# Side-chain requirements of a minibinder against a Capnocytophaga protein

The target is a gliding motility-associated C-terminal domain protein from Capnocytophaga.

Target sequence: MSDAPLCESVRDLNIEYYPPVKITNTSISNDLNLLKVKVEGGKERYTVYFCSAQYHTAEEAKSHYVQKVEDVKAGDEVTYFVQKTDYEEENPDTGKVEKKIRVYVEDSKGELKEENGGKEACGHSVFLYKEFVDVVIPNYFTPNGDGQYDTWAPLNLASYPNAETVIYDRYGRKIATLNNKEEWDGTYGGEALPTGDYWFILRLNEPDDNRTFKGHFTLYR

Starting minibinder: MLRDVKWYFEVVPLENGKQHVFIRLYNSDQELLETLSFTAPADTSDFEEMDLAEEAVEEAKRKDQ

Modelled complex:
Amino acid sequence: MSDAPLCESVRDLNIEYYPPVKITNTSISNDLNLLKVKVEGGKERYTVYFCSAQYHTAEEAKSHYVQKVEDVKAGDEVTYFVQKTDYEEENPDTGKVEKKIRVYVEDSKGELKEENGGKEACGHSVFLYKEFVDVVIPNYFTPNGDGQYDTWAPLNLASYPNAETVIYDRYGRKIATLNNKEEWDGTYGGEALPTGDYWFILRLNEPDDNRTFKGHFTLYR
Amino acid sequence: MLRDVKWYFEVVPLENGKQHVFIRLYNSDQELLETLSFTAPADTSDFEEMDLAEEAVEEAKRKDQ
Repeated sequence: MSDAPLCESVRDLNIEYYPPVKITNTSISNDLNLLKVKVEGGKERYTVYFCSAQYHTAEEAKSHYVQKVEDVKAGDEVTYFVQKTDYEEENPDTGKVEKKIRVYVEDSKGELKEENGGKEACGHSVFLYKEFVDVVIPNYFTPNGDGQYDTWAPLNLASYPNAETVIYDRYGRKIATLNNKEEWDGTYGGEALPTGDYWFILRLNEPDDNRTFKGHFTLYR
Repeated sequence: MLRDVKWYFEVVPLENGKQHVFIRLYNSDQELLETLSFTAPADTSDFEEMDLAEEAVEEAKRKDQ
């Protein structure tokens, strides 16, 4: 009992002290569904786990995380984008539905024992309102003039007034650029483009949301 | 429309010279099936990111057999 931590700490006069791991800043943007955290203490590098707040232990967080971010340095800002399927509870005082996310942090020593300088930092997220809206990327459209799926665009961009979507053909040619309200009708230079796969890059272009979405979708004629 | 799974990826930059890539897999009804992730250098080109994401998706499909 007395030998492990004391023996390690008496090795020389230049003993490094590692304060406990902490979450030093947590910020939430309900409009953008963002949870951001910063971590310090312990010995960098860190692994940050995001899990349902119903899990209360390190073992549960590490077994049931919804996102794990490795190789984090002290002062890095770690971002979690809250998902529609994330755990939620009704707040009994307000009647509102809240998303509740637990943040668990482990330093590079990797030990969860209290005698090694406390490595558990547990923040939990704060509410989100019940009606959760996320960016949606349609996987196809059919520009045939029937009033359904006649255009393509990323959806739910109301919170991203500076968003830009660039559409490319399979050869890398830029064929359209959309703002957050525009939709593409499947033409280039006035000509209908053929059935096939097309690529996009969507940049949200907000100071607090640096996400870039990239992928492809199918035009069917 | 005839494809079993569609996907796209999102990139979240980190200040440590790296970025996280999150891949969202959807079925034909636009329901989210799975999220994959990996870390890459922040200066990874757009096409290299697409190639890495495609490899991750193909690996996930093989494991789902």

All structures and effects described here are predictions from modelling, and none has been checked by experiment.

## The loop before the first strand

The first variant combines R3Y and W7N in the binder's N-terminal loop, where Arg3 and Trp7 each only graze target His216. The pair is predicted to be strongly beneficial and becomes the template, the best design so far, on which subsequent mutations are made. Tyr3 finds no stable partner, but Asn7 hydrogen-bonds to the backbone of target Pro138 and His216, rests against Asn139, and pairs its own backbone with that of His216. The binder also shifts, bringing its Phe22 against target Phe81. A small amide plausibly suits these exposed backbone groups better than a bulky indole, although this variant cannot separate the two mutations.

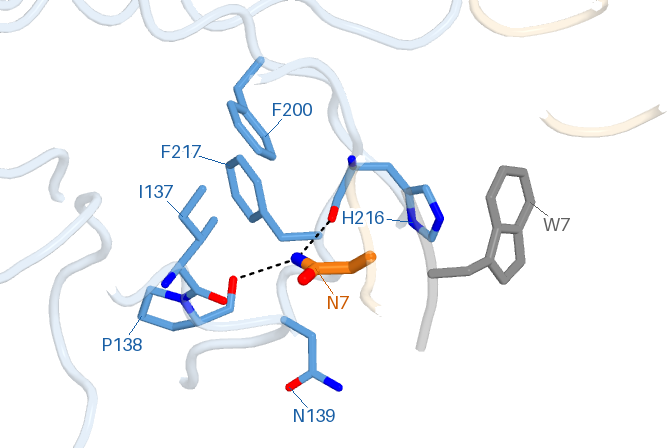
Binder mutation W7N near target Pro138, Asn139 and His216, with the old side chain in gray, the new one in orange and target residues in blue. In every panel, a dashed line is a polar contact in that particular model; the description keeps to bonds found in a majority of the models.

N7W restores the tryptophan while keeping Tyr3, removing the amide that bonds to target Pro138 and His216. The reversion is predicted to be strongly deleterious. Trp7 holds no persistent contact and the binder moves again. Because only one residue changes, the template evidently depends on Asn7, probably through its hydrogen bonds.

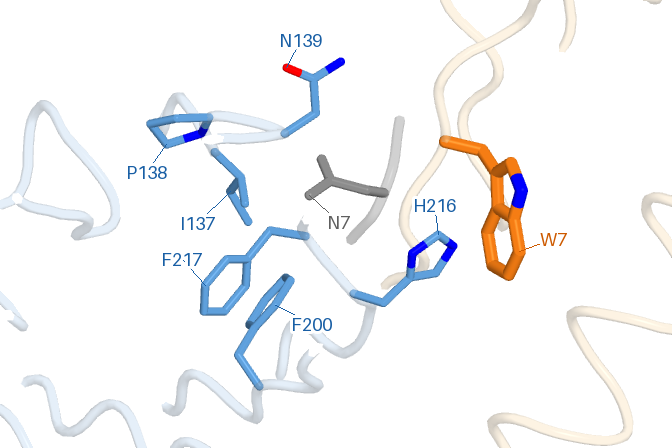
Binder mutation N7W beside target Pro138, Asn139 and His216.

## The binder's sheet and its neighbouring positions

The next variant pairs R24Y, in the binder's second strand, with F47L, in its helix. Arg24 lightly brushes target Phe81 and Gln83, while Phe47 has no regular partner on the target. The combination is predicted to be deleterious. Tyr24 keeps only a marginal contact with Gln83, Leu47 makes none, and binder His20 now meets target Phe81. These small differences do not explain the loss.

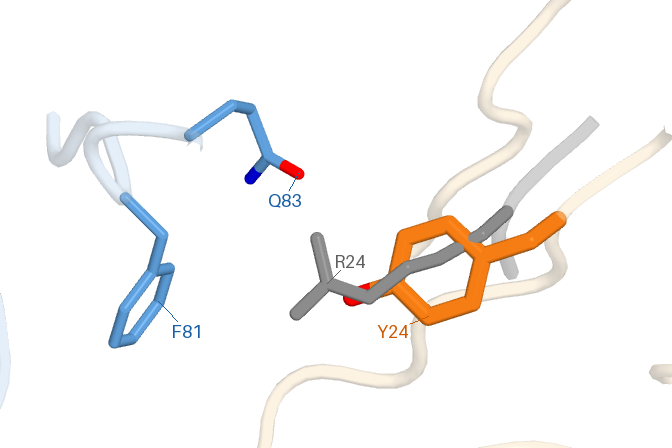
Binder mutation R24Y with target Phe81 and Gln83.

Y8E and S37M alter the first and third strands. Binder Tyr8 lies against target Ile137, Phe200 and Phe213, whereas Ser37 scarcely reaches Gln67. Their joint effect is predicted to be strongly deleterious, and the binder can no longer be placed reliably. Exchanging an aromatic ring for a carboxylate on a hydrophobic patch is the likelier cause, since burying a charge is costly, but Met37 may contribute.

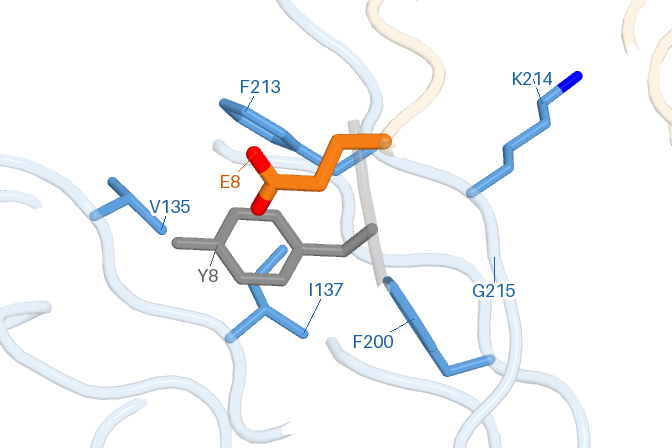
Binder mutation Y8E among target residues including Ile137, Phe200 and Phe213.

N7L and L32A change two loop residues: Asn7, bonded to the backbone of target Pro138 and His216, and Leu32, which leans on target Gln83. This variant is predicted to be strongly deleterious, with no dependable binding arrangement emerging. Leucine is close to asparagine in size but its side chain cannot hydrogen-bond, so the result fits a need for polarity at position 7. The shortening of Leu32 remains a possible second cause.

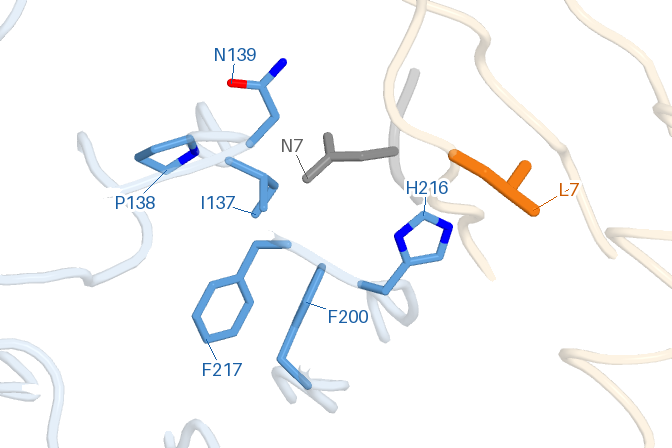
Binder mutation N7L near target Pro138, Asn139 and His216.

## The helix and the second strand

In the binder's helix, Glu49 forms a salt bridge with target Lys214 and Met50 packs against target Trp199. Introducing E49W with M50V is predicted to be strongly deleterious. Trp49 still touches Lys214 and Val50 still reaches Trp199, but the charge pair is gone. That loss may be responsible, as may valine, whose branched side chain is poorly suited to helices.

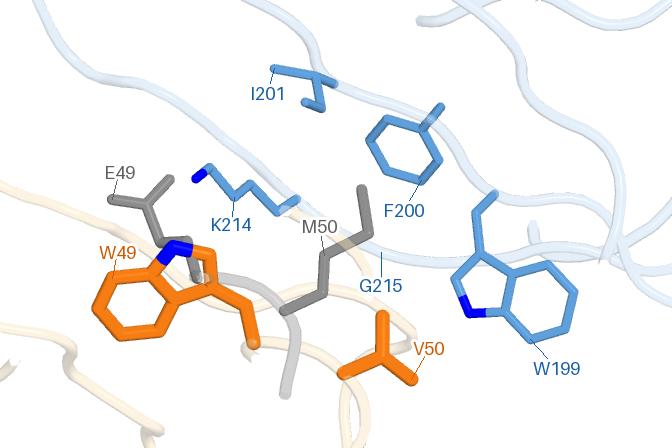
Binder mutations E49W and M50V facing target Trp199 and Lys214.

H20Q and F22E lie in the second strand, where the template's His20 packs against and hydrogen-bonds to target Thr79, and Phe22 contacts target Phe81. The variant is predicted to be roughly neutral, and the template is retained. Neither new residue engages the target consistently. The binder instead repositions, with its Asn7 packing against target His216 and its Phe47 against target Gly172. The original contacts therefore seem dispensable, or else the new ones compensate.

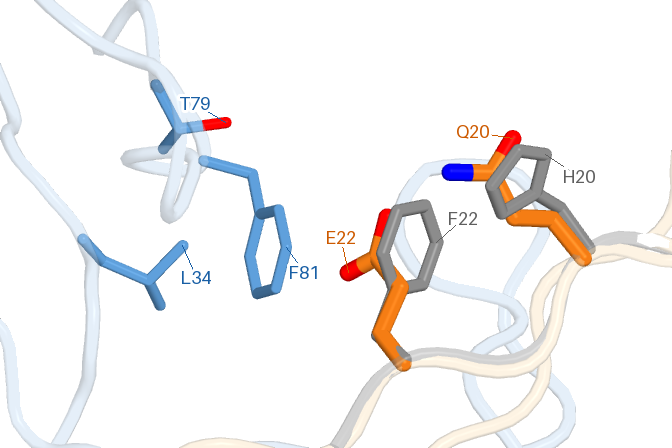
Binder mutations H20Q and F22E with target Leu34, Thr79 and Phe81.

Y26F removes the hydroxyl from another second-strand residue, Tyr26, which has no sustained contact with the target. The mutation is predicted to be beneficial and is carried into the template. Phe26 is equally uninvolved in the interface, so contacts offer no explanation. An effect on the binder's own packing is conceivable.

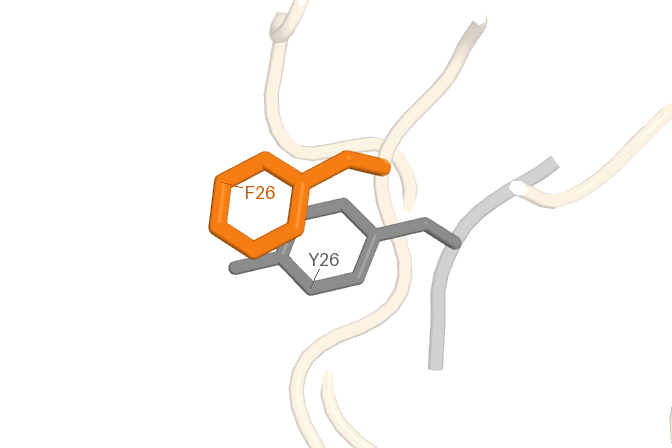
Binder mutation Y26F, with no target residue near enough to be shown.

## Along the first strand

E10I is tested alongside Q30G. Binder Glu10, in the first strand, makes a salt bridge with target Arg211 and lies against Phe213, while the loop residue Gln30 has no steady partner. Together they are predicted to be deleterious. Ile10 packs against both target residues but cannot pair with the arginine's charge, and Gly30 makes no lasting contact. Elsewhere, binder His20 meets target Thr79, and binder Arg24 is no longer close to the like charge of target Arg211.

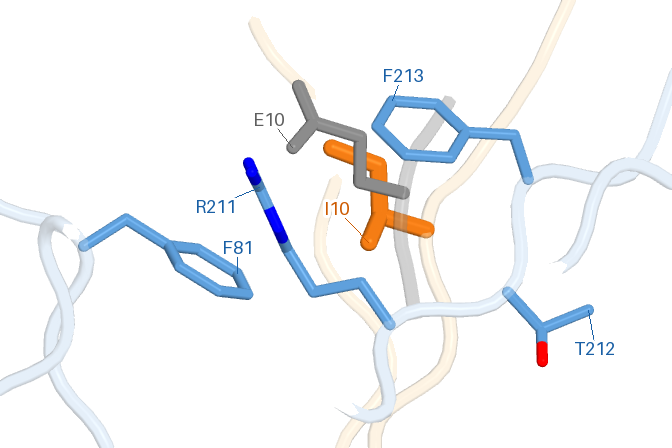
Binder mutation E10I with target Phe81, Arg211 and Phe213.

E10I is then made alone, again replacing the acid paired with target Arg211. It too is predicted to be deleterious, so Q30G is not needed to account for the preceding result. Ile10 contacts target Phe81, Arg211 and Phe213, and the close approach of binder Arg24 to Arg211 again disappears. Apparently neither extra hydrophobic contact nor relief of that repulsion repays the lost salt bridge.

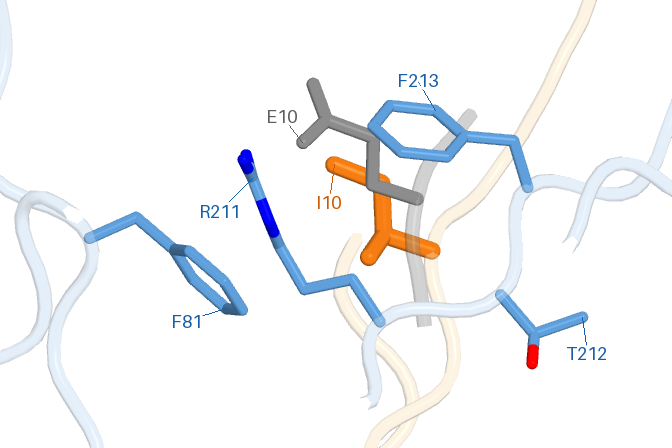
Binder mutation E10I, made singly, beside target Phe81, Arg211 and Phe213.

K6H returns to the N-terminal loop. Binder Lys6 touches target Asn139 in the starting design but has no stable contact in the present template. The substitution is predicted to be strongly deleterious. His6 also lacks a partner, while binder Met50 gains contact with target Lys214 and binder Arg24 is no longer near target Arg211. None of this accounts for so large an effect.

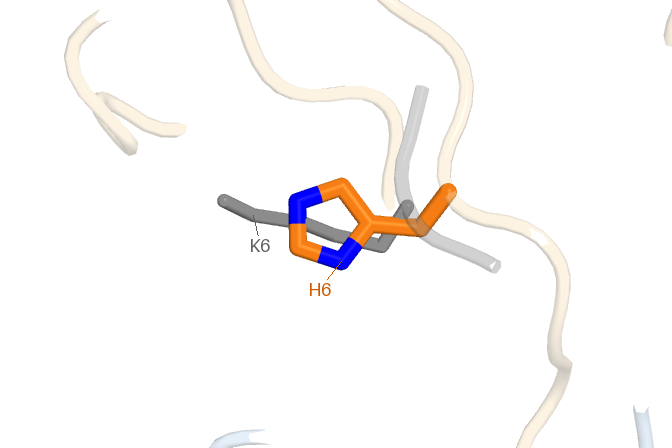
Binder mutation K6H, with no target residue within drawing range.

## Strand and helix contacts around target Lys214

F9Y and S37V modify the first and third strands. Binder Phe9 pairs its backbone with target Lys214 and packs against that residue, while Ser37 only skims target Gln67 and Lys68. This combination is predicted to be beneficial, and both mutations enter the template. Tyr9 preserves the phenylalanine's interactions. Val37 settles against target Gln67 and Val69, and binder Glu34 gains contact with target Tyr65. Valine favors strands and offers more nonpolar surface than serine, making it a plausible source of the gain, though neither mutation is tested alone.

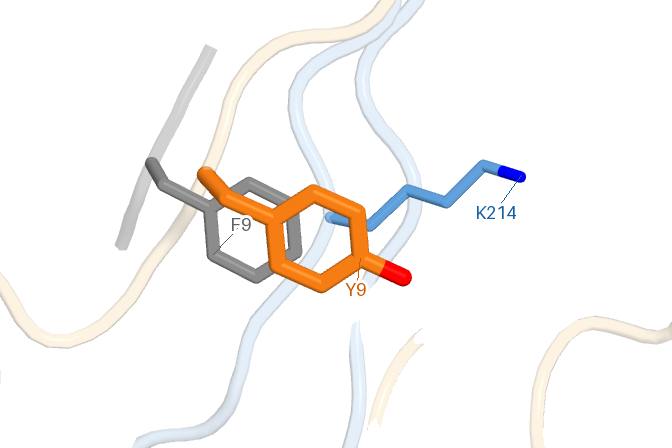
Binder mutation F9Y next to target Lys214.

Y8F and M50Y change the ring that sits on target Ile137, Phe200 and Phe213, and the helical methionine that touches target Trp199. The result is predicted to be approximately neutral, leaving the template unchanged. Phe8 keeps the same hydrophobic partners, while Tyr50 contacts both Trp199 and His216 of the target. This suggests that the ring at position 8 matters more than its hydroxyl, unless the two mutations offset each other.

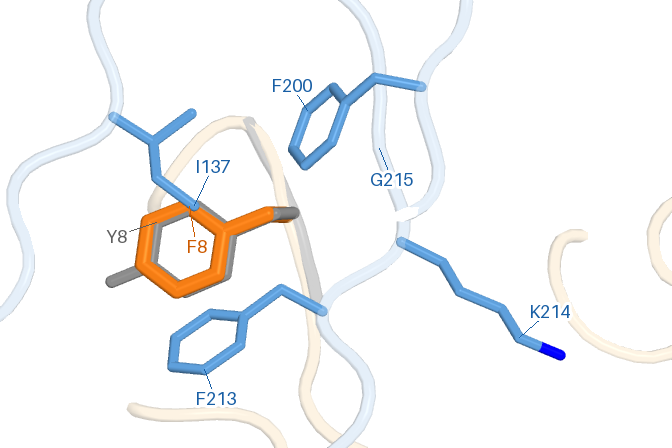
Binder mutation Y8F against target Ile137, Phe200 and Phe213.

Q30G is next combined with E49D. Binder Gln30 has no regular target contact, whereas Glu49 both packs against target Lys214 and forms a salt bridge with it. A strongly deleterious effect is predicted. Asp49 keeps the salt bridge but loses the packing, and Gly30 remains unengaged. Since Q30G adds no obvious penalty to E10I in an earlier template, suspicion falls on aspartate, which is shorter than glutamate and less favorable in a helix. Its role is not isolated, however.

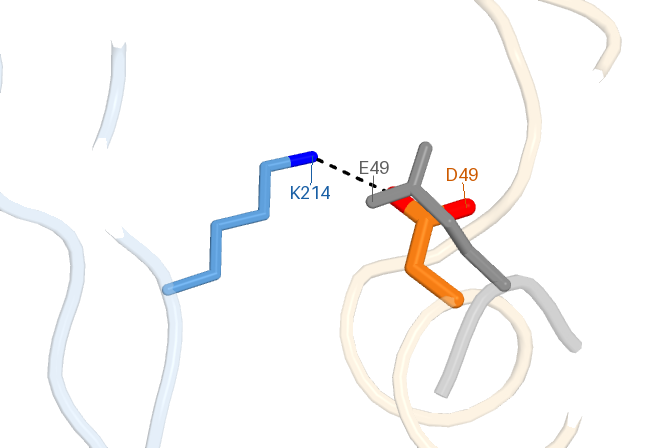
Binder mutation E49D with target Lys214.

M50Y alone replaces the binder methionine resting on target Trp199. It is predicted to be essentially neutral and is not adopted. Tyr50 now packs against target His216 instead of Trp199, apparently trading one contact for a comparable one. This also supports the reading that Y8F has little effect of its own.

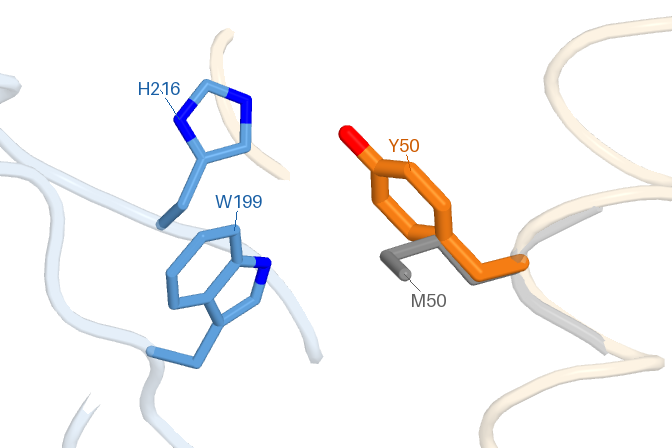
Binder mutation M50Y with target Trp199 and His216.

## What the target favors

The best design carries R3Y, W7N, F9Y, Y26F and S37V. It is predicted to be a large improvement on the starting minibinder, and its interface is modelled with confidence.

Final minibinder: MLYDVKNYYEVVPLENGKQHVFIRLFNSDQELLETLVFTAPADTSDFEEMDLAEEAVEEAKRKDQ

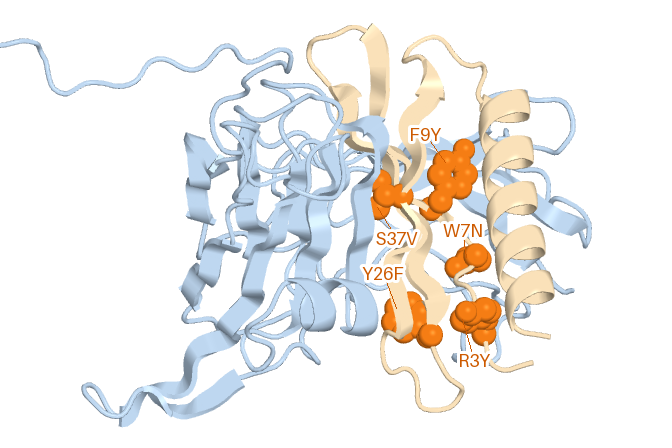
The complete final complex, with the target in pale blue, the binder in pale orange and side chains that differ from the start as orange spheres.

The predictions favor a binder whose first strand pairs, through the backbones of residues 9 and 11, with target Lys214 and Thr212. The best-supported side chains along this edge are Asn7, bonding to the backbone of target Pro138 and His216, and Glu10, pairing with target Arg211. Between them, position 8 suits tyrosine or phenylalanine on the target's Ile137, Phe200 and Phe213 patch.

Evidence from paired mutations also favors Glu49 opposite target Lys214, where binder Asp46 forms a further salt bridge, and Tyr9 together with Val37, the latter against target Gln67 and Val69. Position 50 accepts methionine or tyrosine, and positions 20 and 22 appear tolerant. Lys6 and Phe26 are preferred for reasons the contacts do not reveal.

The predictions argue against tryptophan at position 7, isoleucine at 10 and histidine at 6 and, less certainly, against leucine at 7, a charge at 8, and either a shorter acid or a bulky aromatic at 49.